# Side-chain substitutions in a minibinder against XisI

The target, XisI protein from Herpetosiphon: MDSTPTYRMILQAVLTDYHTRTKDADPTLERQLILDPVHDHYMLMAVGWQGPRRIAHCLIHCDLKDGQVWIQTDSTEPGIAEQLVDQGIPKSAIVLAFLAPYKRPYSGFGVEHAA

The starting 94-residue minibinder: MEDFREQYGGLGPGENLTLPINATDKDGDPLNVGVASAKVDEDNRLTVTVRMRDYIPKKTYEVRVSSTSMDELQRKVVEQAREKHGLTAEVPEQ

Backbone model:
Amino acid sequence: MDSTPTYRMILQAVLTDYHTRTKDADPTLERQLILDPVHDHYMLMAVGWQGPRRIAHCLIHCDLKDGQVWIQTDSTEPGIAEQLVDQGIPKSAIVLAFLAPYKRPYSGFGVEHAA
Amino acid sequence: MEDFREQYGGLGPGENLTLPINATDKDGDPLNVGVASAKVDEDNRLTVTVRMRDYIPKKTYEVRVSSTSMDELQRKVVEQAREKHGLTAEVPEQ
């Protein structure tokens, strides 16, 4: 059984909902939702200028890889992993990729090629 | 001179600005850092609450800082993360 199409739908919906709810929060910046279901890369970027400061910051970066959602970056509050679980993606199918591989078994989430 | 009242005076509940901060715990594990709230007062002072989420063990650290300068605000987040919680924090390079 392949859960990948379901996870793809949930991931896109969660990121789209977050973008819709937060896109006007910082008028100096544009939040850009980037969805690539062909290569399974999903991102939310904040870009612009806060006075003299250039902002080109990744708020969320997720990949769908081998039937698992890989969270590469999550600078949101509340976190994206919890929202994915709430929408039905089991913790074993979510990899906190910002953690070193040897630490992932202790995170409460999955590891690559979970048994 | 930053005009936070003009830029952020219209923020409503649940609306937050972007404040890029990287943080790690004492074991070197990266933390999930996000702005939980932001508000500007009549004196052009921006107050932010920043939450830094750890997963091993699961724990959330919080700092609340205010300033009339974005540079000072970020510096205060870094300082408070270290002093209150023993975390290493920094402003990421762009």
């Amino acid at each position: 059984m392949d859960s990948t199409p379901t996870y793809r739908m949930i991931l896109q919906a969660v990121l789209t909902d977050y973008h819709t709810r937060t896109k006007d929060a910082d008028p100096t910046l544009e939040r850009q939702l980037i969805l690539d279901p062909v290569h399974d890369h999903y991102m939310l970027m904040a870009v612009g200028w806060q006075g003299p400061r250039r902002i080109a910051h990744c708020l969320i970066h997720c990949d769908l890889k081998d039937g698992q959602v890989w969270i590469q970056t999550d600078s949101t509050e509340p976190g994206i992993a919890e929202q994915l679980v709430d929408q039905g993606i089991p913790k074993s199918a979510i990899v906190l990729a910002f953690l070193a591989p040897y630490k992932r078994p202790y995170s409460g989430f999955g590891v690559e090629h979970a048994a | 001179m930053e005009d936070f009242r003009e830029q952020y005076g219209g923020l409503g509940p649940g609306e937050n600005l972007t404040l890029p901060i990287n943080a790690t715990d004492k074991d070197g594990d990266p933390l999930n850092v996000g702005v939980a709230s932001a508000k500007v007062d009549e004196d052009n002072r921006l107050t932010v609450t920043v939450r830094m989420r750890d997963y091993i063990p699961k724990k959330t650290y919080e700092v609340r800082v205010s300033s009339t300068s974005m540079d000072e605000l970020q510096r205060k987040v870094v300082e408070q993360a270290r002093e209150k919680h023993g975390l290493t924090a920094e402003v990421p390079e762009q």

The site comprised a target loop around A25 and D26, strand residues R53 to H57, an acidic patch (D74, E77, E82), and nonpolar L96 and F98 near the helix bearing K103. The binder approached it mainly through loops. All structures and binding outcomes here were predicted by computer, not measured. Each mutant was made from, and compared with, the best design so far, called the template.

## 1. N32→D/D71→A

Bearing these substitutions, the binder was predicted to bind far less strongly, and no reliable complex emerged. Binder N32 had hydrogen-bonded to target D74, and binder D71 had paired with target R53. Placing like charges together and removing a salt bridge could each have contributed.

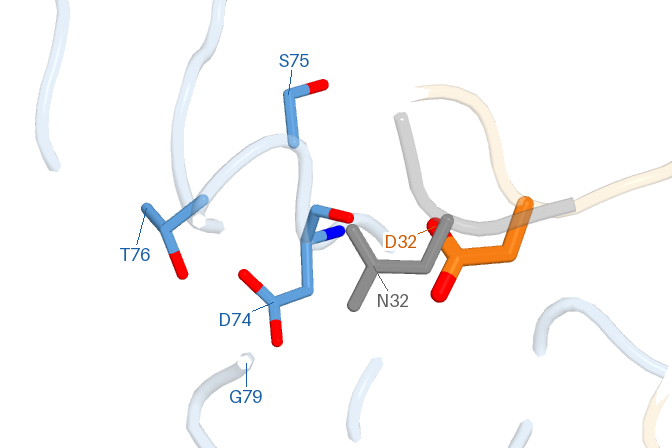
N32→D near target D74, S75, T76 and G79, with the old side chain gray, the new one orange and the target blue. Only one of the repeated predictions is pictured each time, with dashes for its possible hydrogen bonds; a bond that most other predictions lack is treated as absent in the text.

## 2. T18→N/M70→E/Q94→W

With these installed, the model indicated a much inferior binder that it could not place with confidence. Binder T18 had hydrogen-bonded to target D26, R31 and Q50, M70 had rested on target R53, and Q94 had bonded to the target's A56 backbone. No single substitution could be blamed.

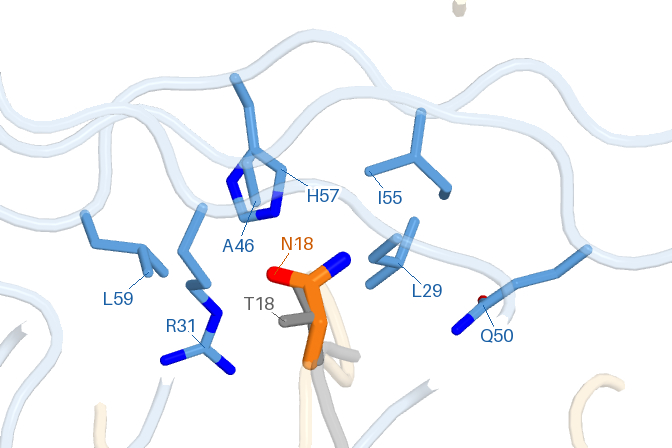
T18→N among target L29, R31, A46 and Q50.

## 3. D27→T/R51→Y

For this mutant, expected binding was weaker than the template's. Binder loop position 27 only grazed target K103 either way. On the binder's third strand, Y51 still lay against target E77 but could not reproduce arginine's salt bridge, a possible cost.

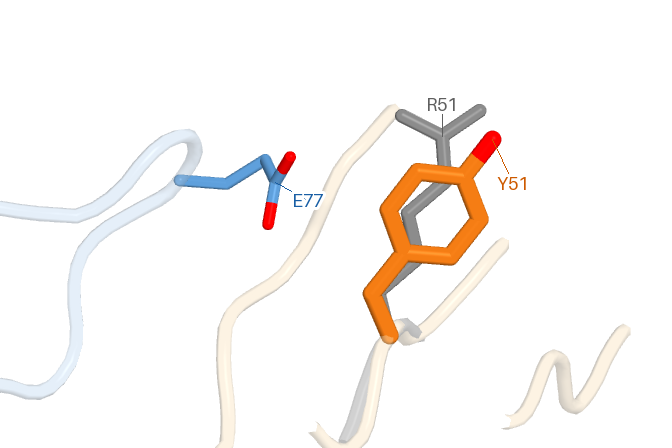
R51→Y beside target E77.

## 4. P30→V/N32→R

Carrying this pair, the binder was predicted to bind more strongly and became the template. Binder V30 settled against target F98, which proline had scarcely reached. On the second strand, R32 formed a salt bridge with target D74 and hydrogen bonds to the target's T76 and P78 backbone, although binder R51 lost its bridge to target E77. A long cation plausibly suited the acidic patch, but valine's share could not be separated.

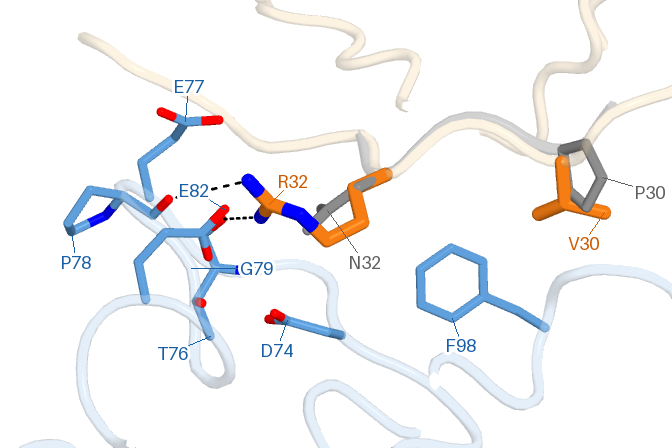
N32→R and P30→V with target D74, T76, E77, P78, E82 and F98.

## 5. Q7→Y/L19→R

These substitutions gave an inferior binder in the model. Binder Y7 lay on target T28 as glutamine had, while neighbouring Y8 lost its hold on target D26, P27 and T28. Binder L19 had made no lasting contact, whereas R19 approached target R53, suggesting charge repulsion.

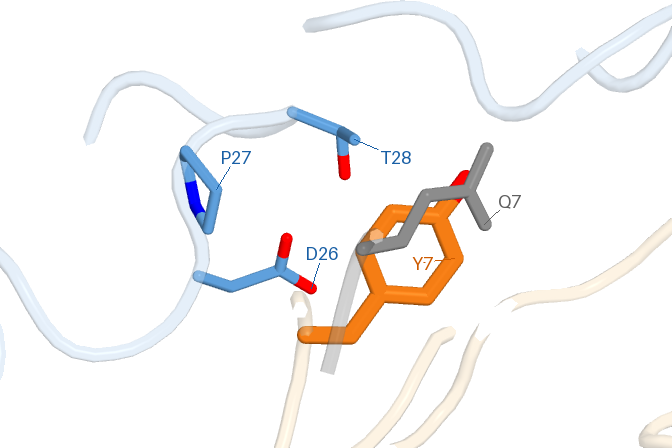
Q7→Y beside target D26, P27 and T28.

## 6. L17→E/D29→L/I56→L

Expected binding fell far below the template's, and the complex could not be modelled reliably. Binder L17 had rested on target D26, an unpromising neighbour for glutamate. Binder D29 had paired with target K103, as leucine cannot, and I56 had nestled against the same helix.

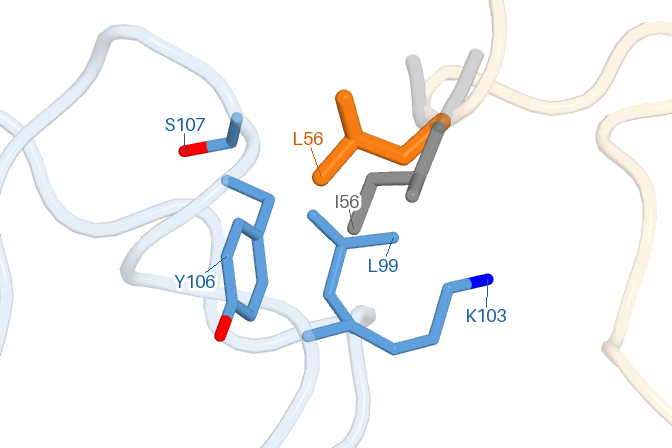
I56→L near target L99, K103, Y106 and S107.

## 7. Y8→T/V35→N/M70→Q

This mutant was predicted to bind much less strongly. Binder T8 gave up tyrosine's contacts with target D26 to T28, and binder Q7, L11 and E15 also let go. New hydrogen bonds, from N35 to target Y18 and S75 and from Q70 to target Q50, apparently did not offset the loosening of this whole loop.

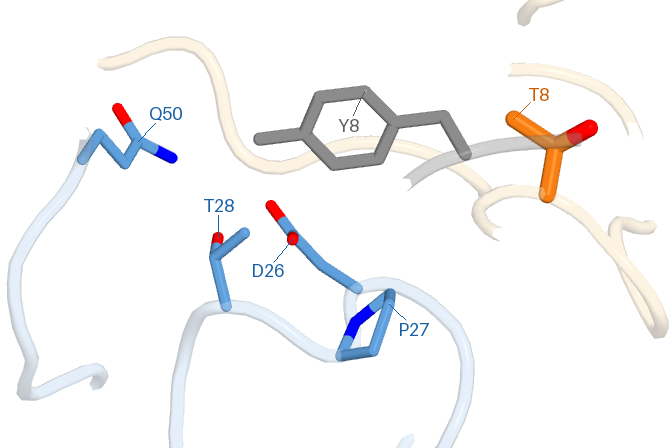
Y8→T near target D26, P27, T28 and Q50.

## 8. E15→S/D29→P

With these installed, the binder was modelled as inferior. Binder S15 no longer reached target A25, P29 forfeited the salt bridge to target K103, and V30 left target F98. Binder D25 and D27 paired with the lysine instead, seemingly without making up the losses.

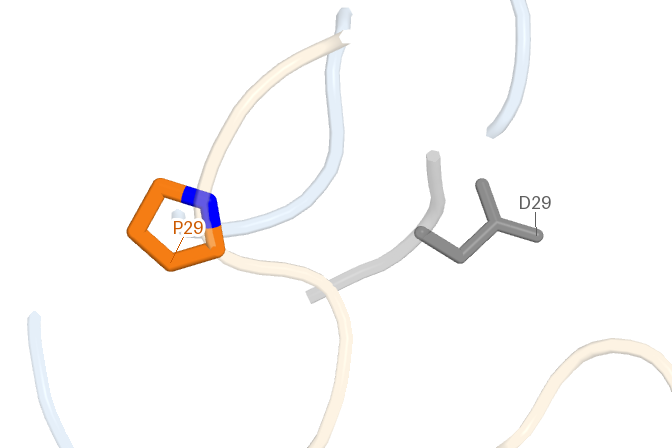
D29→P, with the old binder laid onto the new pose and no target residue close enough to draw.

## 9. E15→L/I56→L/Q94→N

Here predicted binding was weaker than the template's. Binder L15 only brushed target A25. L56, branching farther from the backbone than isoleucine, exchanged target S107 for L99, while N94 retained contact with target R54 to A56. These modest shifts offered no clear explanation.

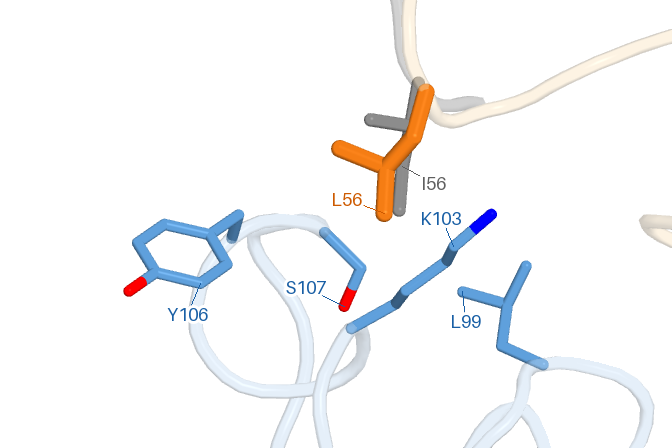
I56→L against target L99, K103, Y106 and S107.

## 10. N16→Y/P20→M

Bearing this pair, the binder was expected to bind less strongly. Binder Y16 spread over target Y18, R21, T22 and A25, and M20 kept proline's contacts with target I55 and H57. However, binder Q94 lost its grip on target I55 and A56. Replacing proline may also have relaxed the loop.

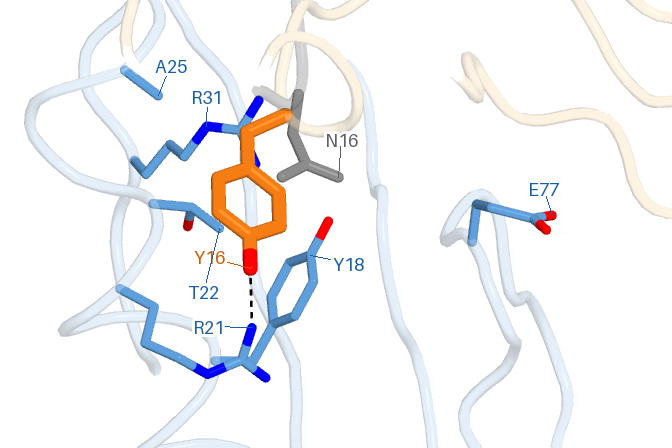
N16→Y among target Y18, R21, T22, A25 and R31.

## 11. Q7→Y/Y8→R/L11→M

With these installed, the model indicated a superior binder, which became the template. Binder Y7 now lay over target A25 and D26, while R8 and M11 made no lasting contact. Binder T18 lost its backbone bonds to target D26 and Q50, but E15 gained a salt bridge to target R21, contact with T22 and a backbone bond to R31. The benefit probably came from reseating the loop, since Y7 had also appeared in the unfavorable mutant 5.

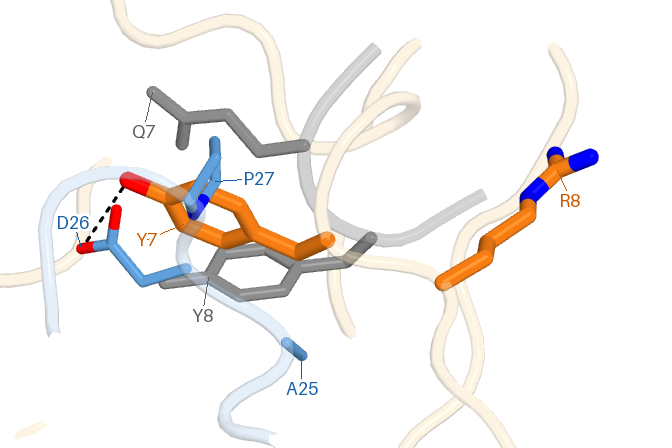
Y8→R and Q7→Y near target A25, D26 and P27, with the old binder laid onto the new pose.

## 12. R8→F/T18→H

Expected binding was far weaker than the new template's. Binder T18 had hydrogen-bonded to target D24 and R31 while fitting against L29 and A46. The bulkier H18 lay on target I55 and H57 instead, and F8 met target Q50. Binder Y7 left target A25, and E15 left target R21 and T22.

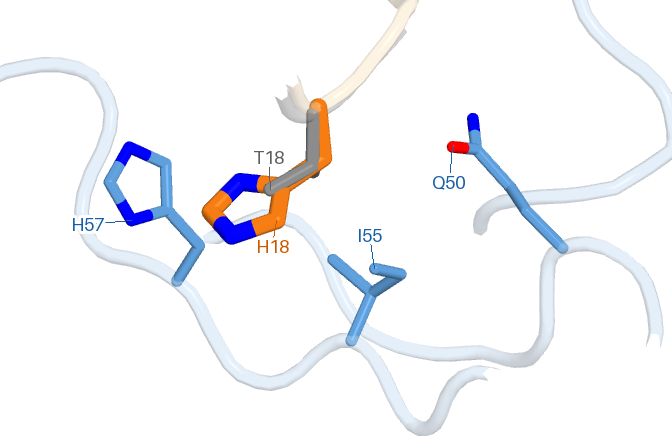
T18→H near target Q50, I55 and H57, with the old binder laid onto the new pose.

## 13. R8→F/G10→A/T18→H

This binder was predicted to bind far less strongly. Binder F8 only skimmed the target and A10 made no lasting contact. H18 again lay on target I55 and H57, and the same Y7 and E15 contacts disappeared, suggesting a displaced loop.

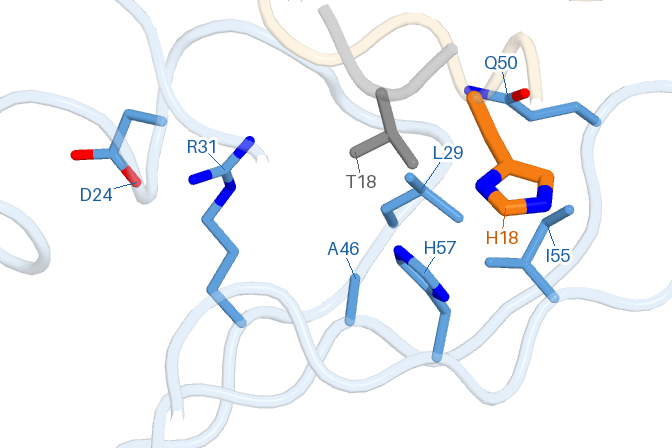
T18→H among target D24, L29, R31, A46, I55 and H57.

## 14. T18→H/I56→V

These substitutions produced a much inferior binder in the model. Binder V56 preserved isoleucine's contacts. H18 hydrogen-bonded to target H57 in place of D24 and R31, and binder N16 lost target K23 and A25. With R8 intact, suspicion fell on histidine, although it was never tested alone.

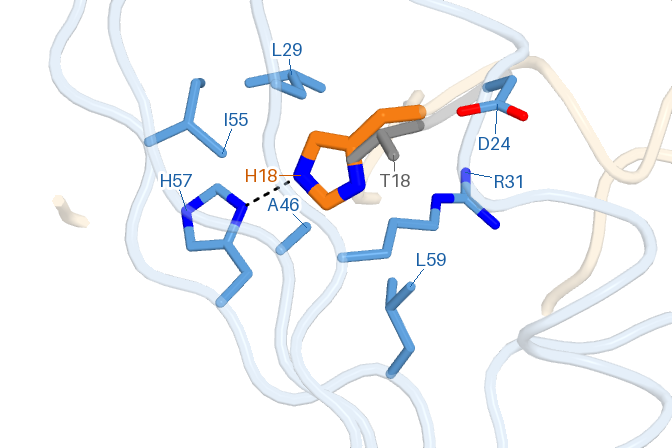
T18→H with target D24, L29, R31, A46, I55 and H57.

## 15. R8→F/G28→D

For this mutant, predicted binding was far below the template's. Neither binder position held the target before or after, yet the pose shifted. Binder Y7 moved from target A25 to R53, and E15 lost target R21 and T22. An indirect effect on loop shape seemed likely.

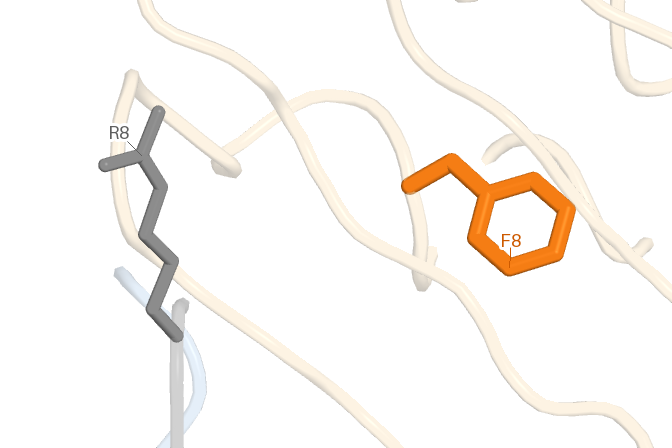
R8→F, with the old binder laid onto the new pose and no target residue close enough to draw.

## 16. L19→R/G28→D

Bearing these, the binder was expected to bind less strongly. Binder R19 reached target Q50 and I55 but again approached the like charge of target R53, while D28 only grazed target K103. Binder Y7 again lost target A25, and E15 lost target R21 and T22, possibly because G28 had allowed a loop shape that aspartate disfavored.

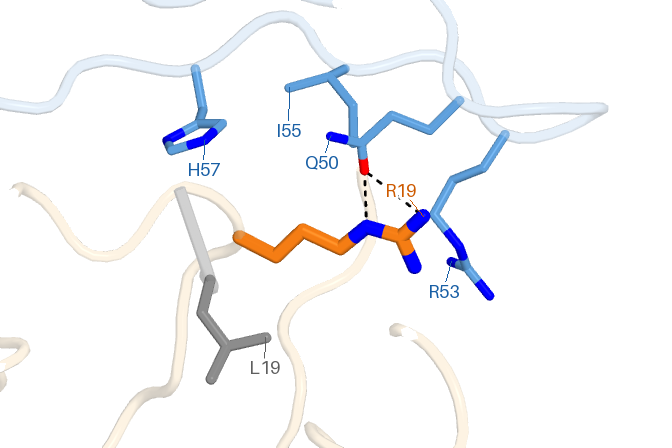
L19→R near target Q50, R53, I55 and H57.

## The final design

The best design was mutant 11, carrying Q7→Y/Y8→R/L11→M/P30→V/N32→R. It was predicted to bind far more strongly than the start, through a confidently modelled interface.

Its sequence: MEDFREYRGGMGPGENLTLPINATDKDGDVLRVGVASAKVDEDNRLTVTVRMRDYIPKKTYEVRVSSTSMDELQRKVVEQAREKHGLTAEVPEQ

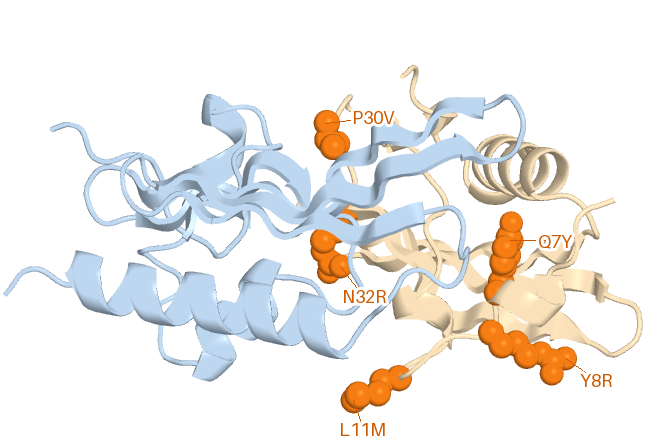
The final complex, with the target pale blue, the binder pale orange and side chains differing from the start as orange spheres.

## What the target wants

The predictions favored complementary charges: binder R32 amid target D74, E77 and E82, binder R53 at target E77, and acidic binder E15, D29 and D71 at target R21, K103 and R53, respectively. They favored small, hydrogen-bonding threonine at binder position 18, near target D24 and R31. Nonpolar contact came from binder Y7 on target A25, V30 and Y55 on target F98, and I56 on the target's K103 helix, while binder N16 and Q94 bonded to target backbone.

The disfavored designs carried histidine or asparagine at binder position 18, arginine at 19, aspartate at 28 or 32, phenylalanine at 8, or an uncharged residue at 29. Because substitutions always came in groups, these preferences remained inferences. Overall, the predictions favored matching charges and preserving the seating of the binder's loops over simply adding contacts.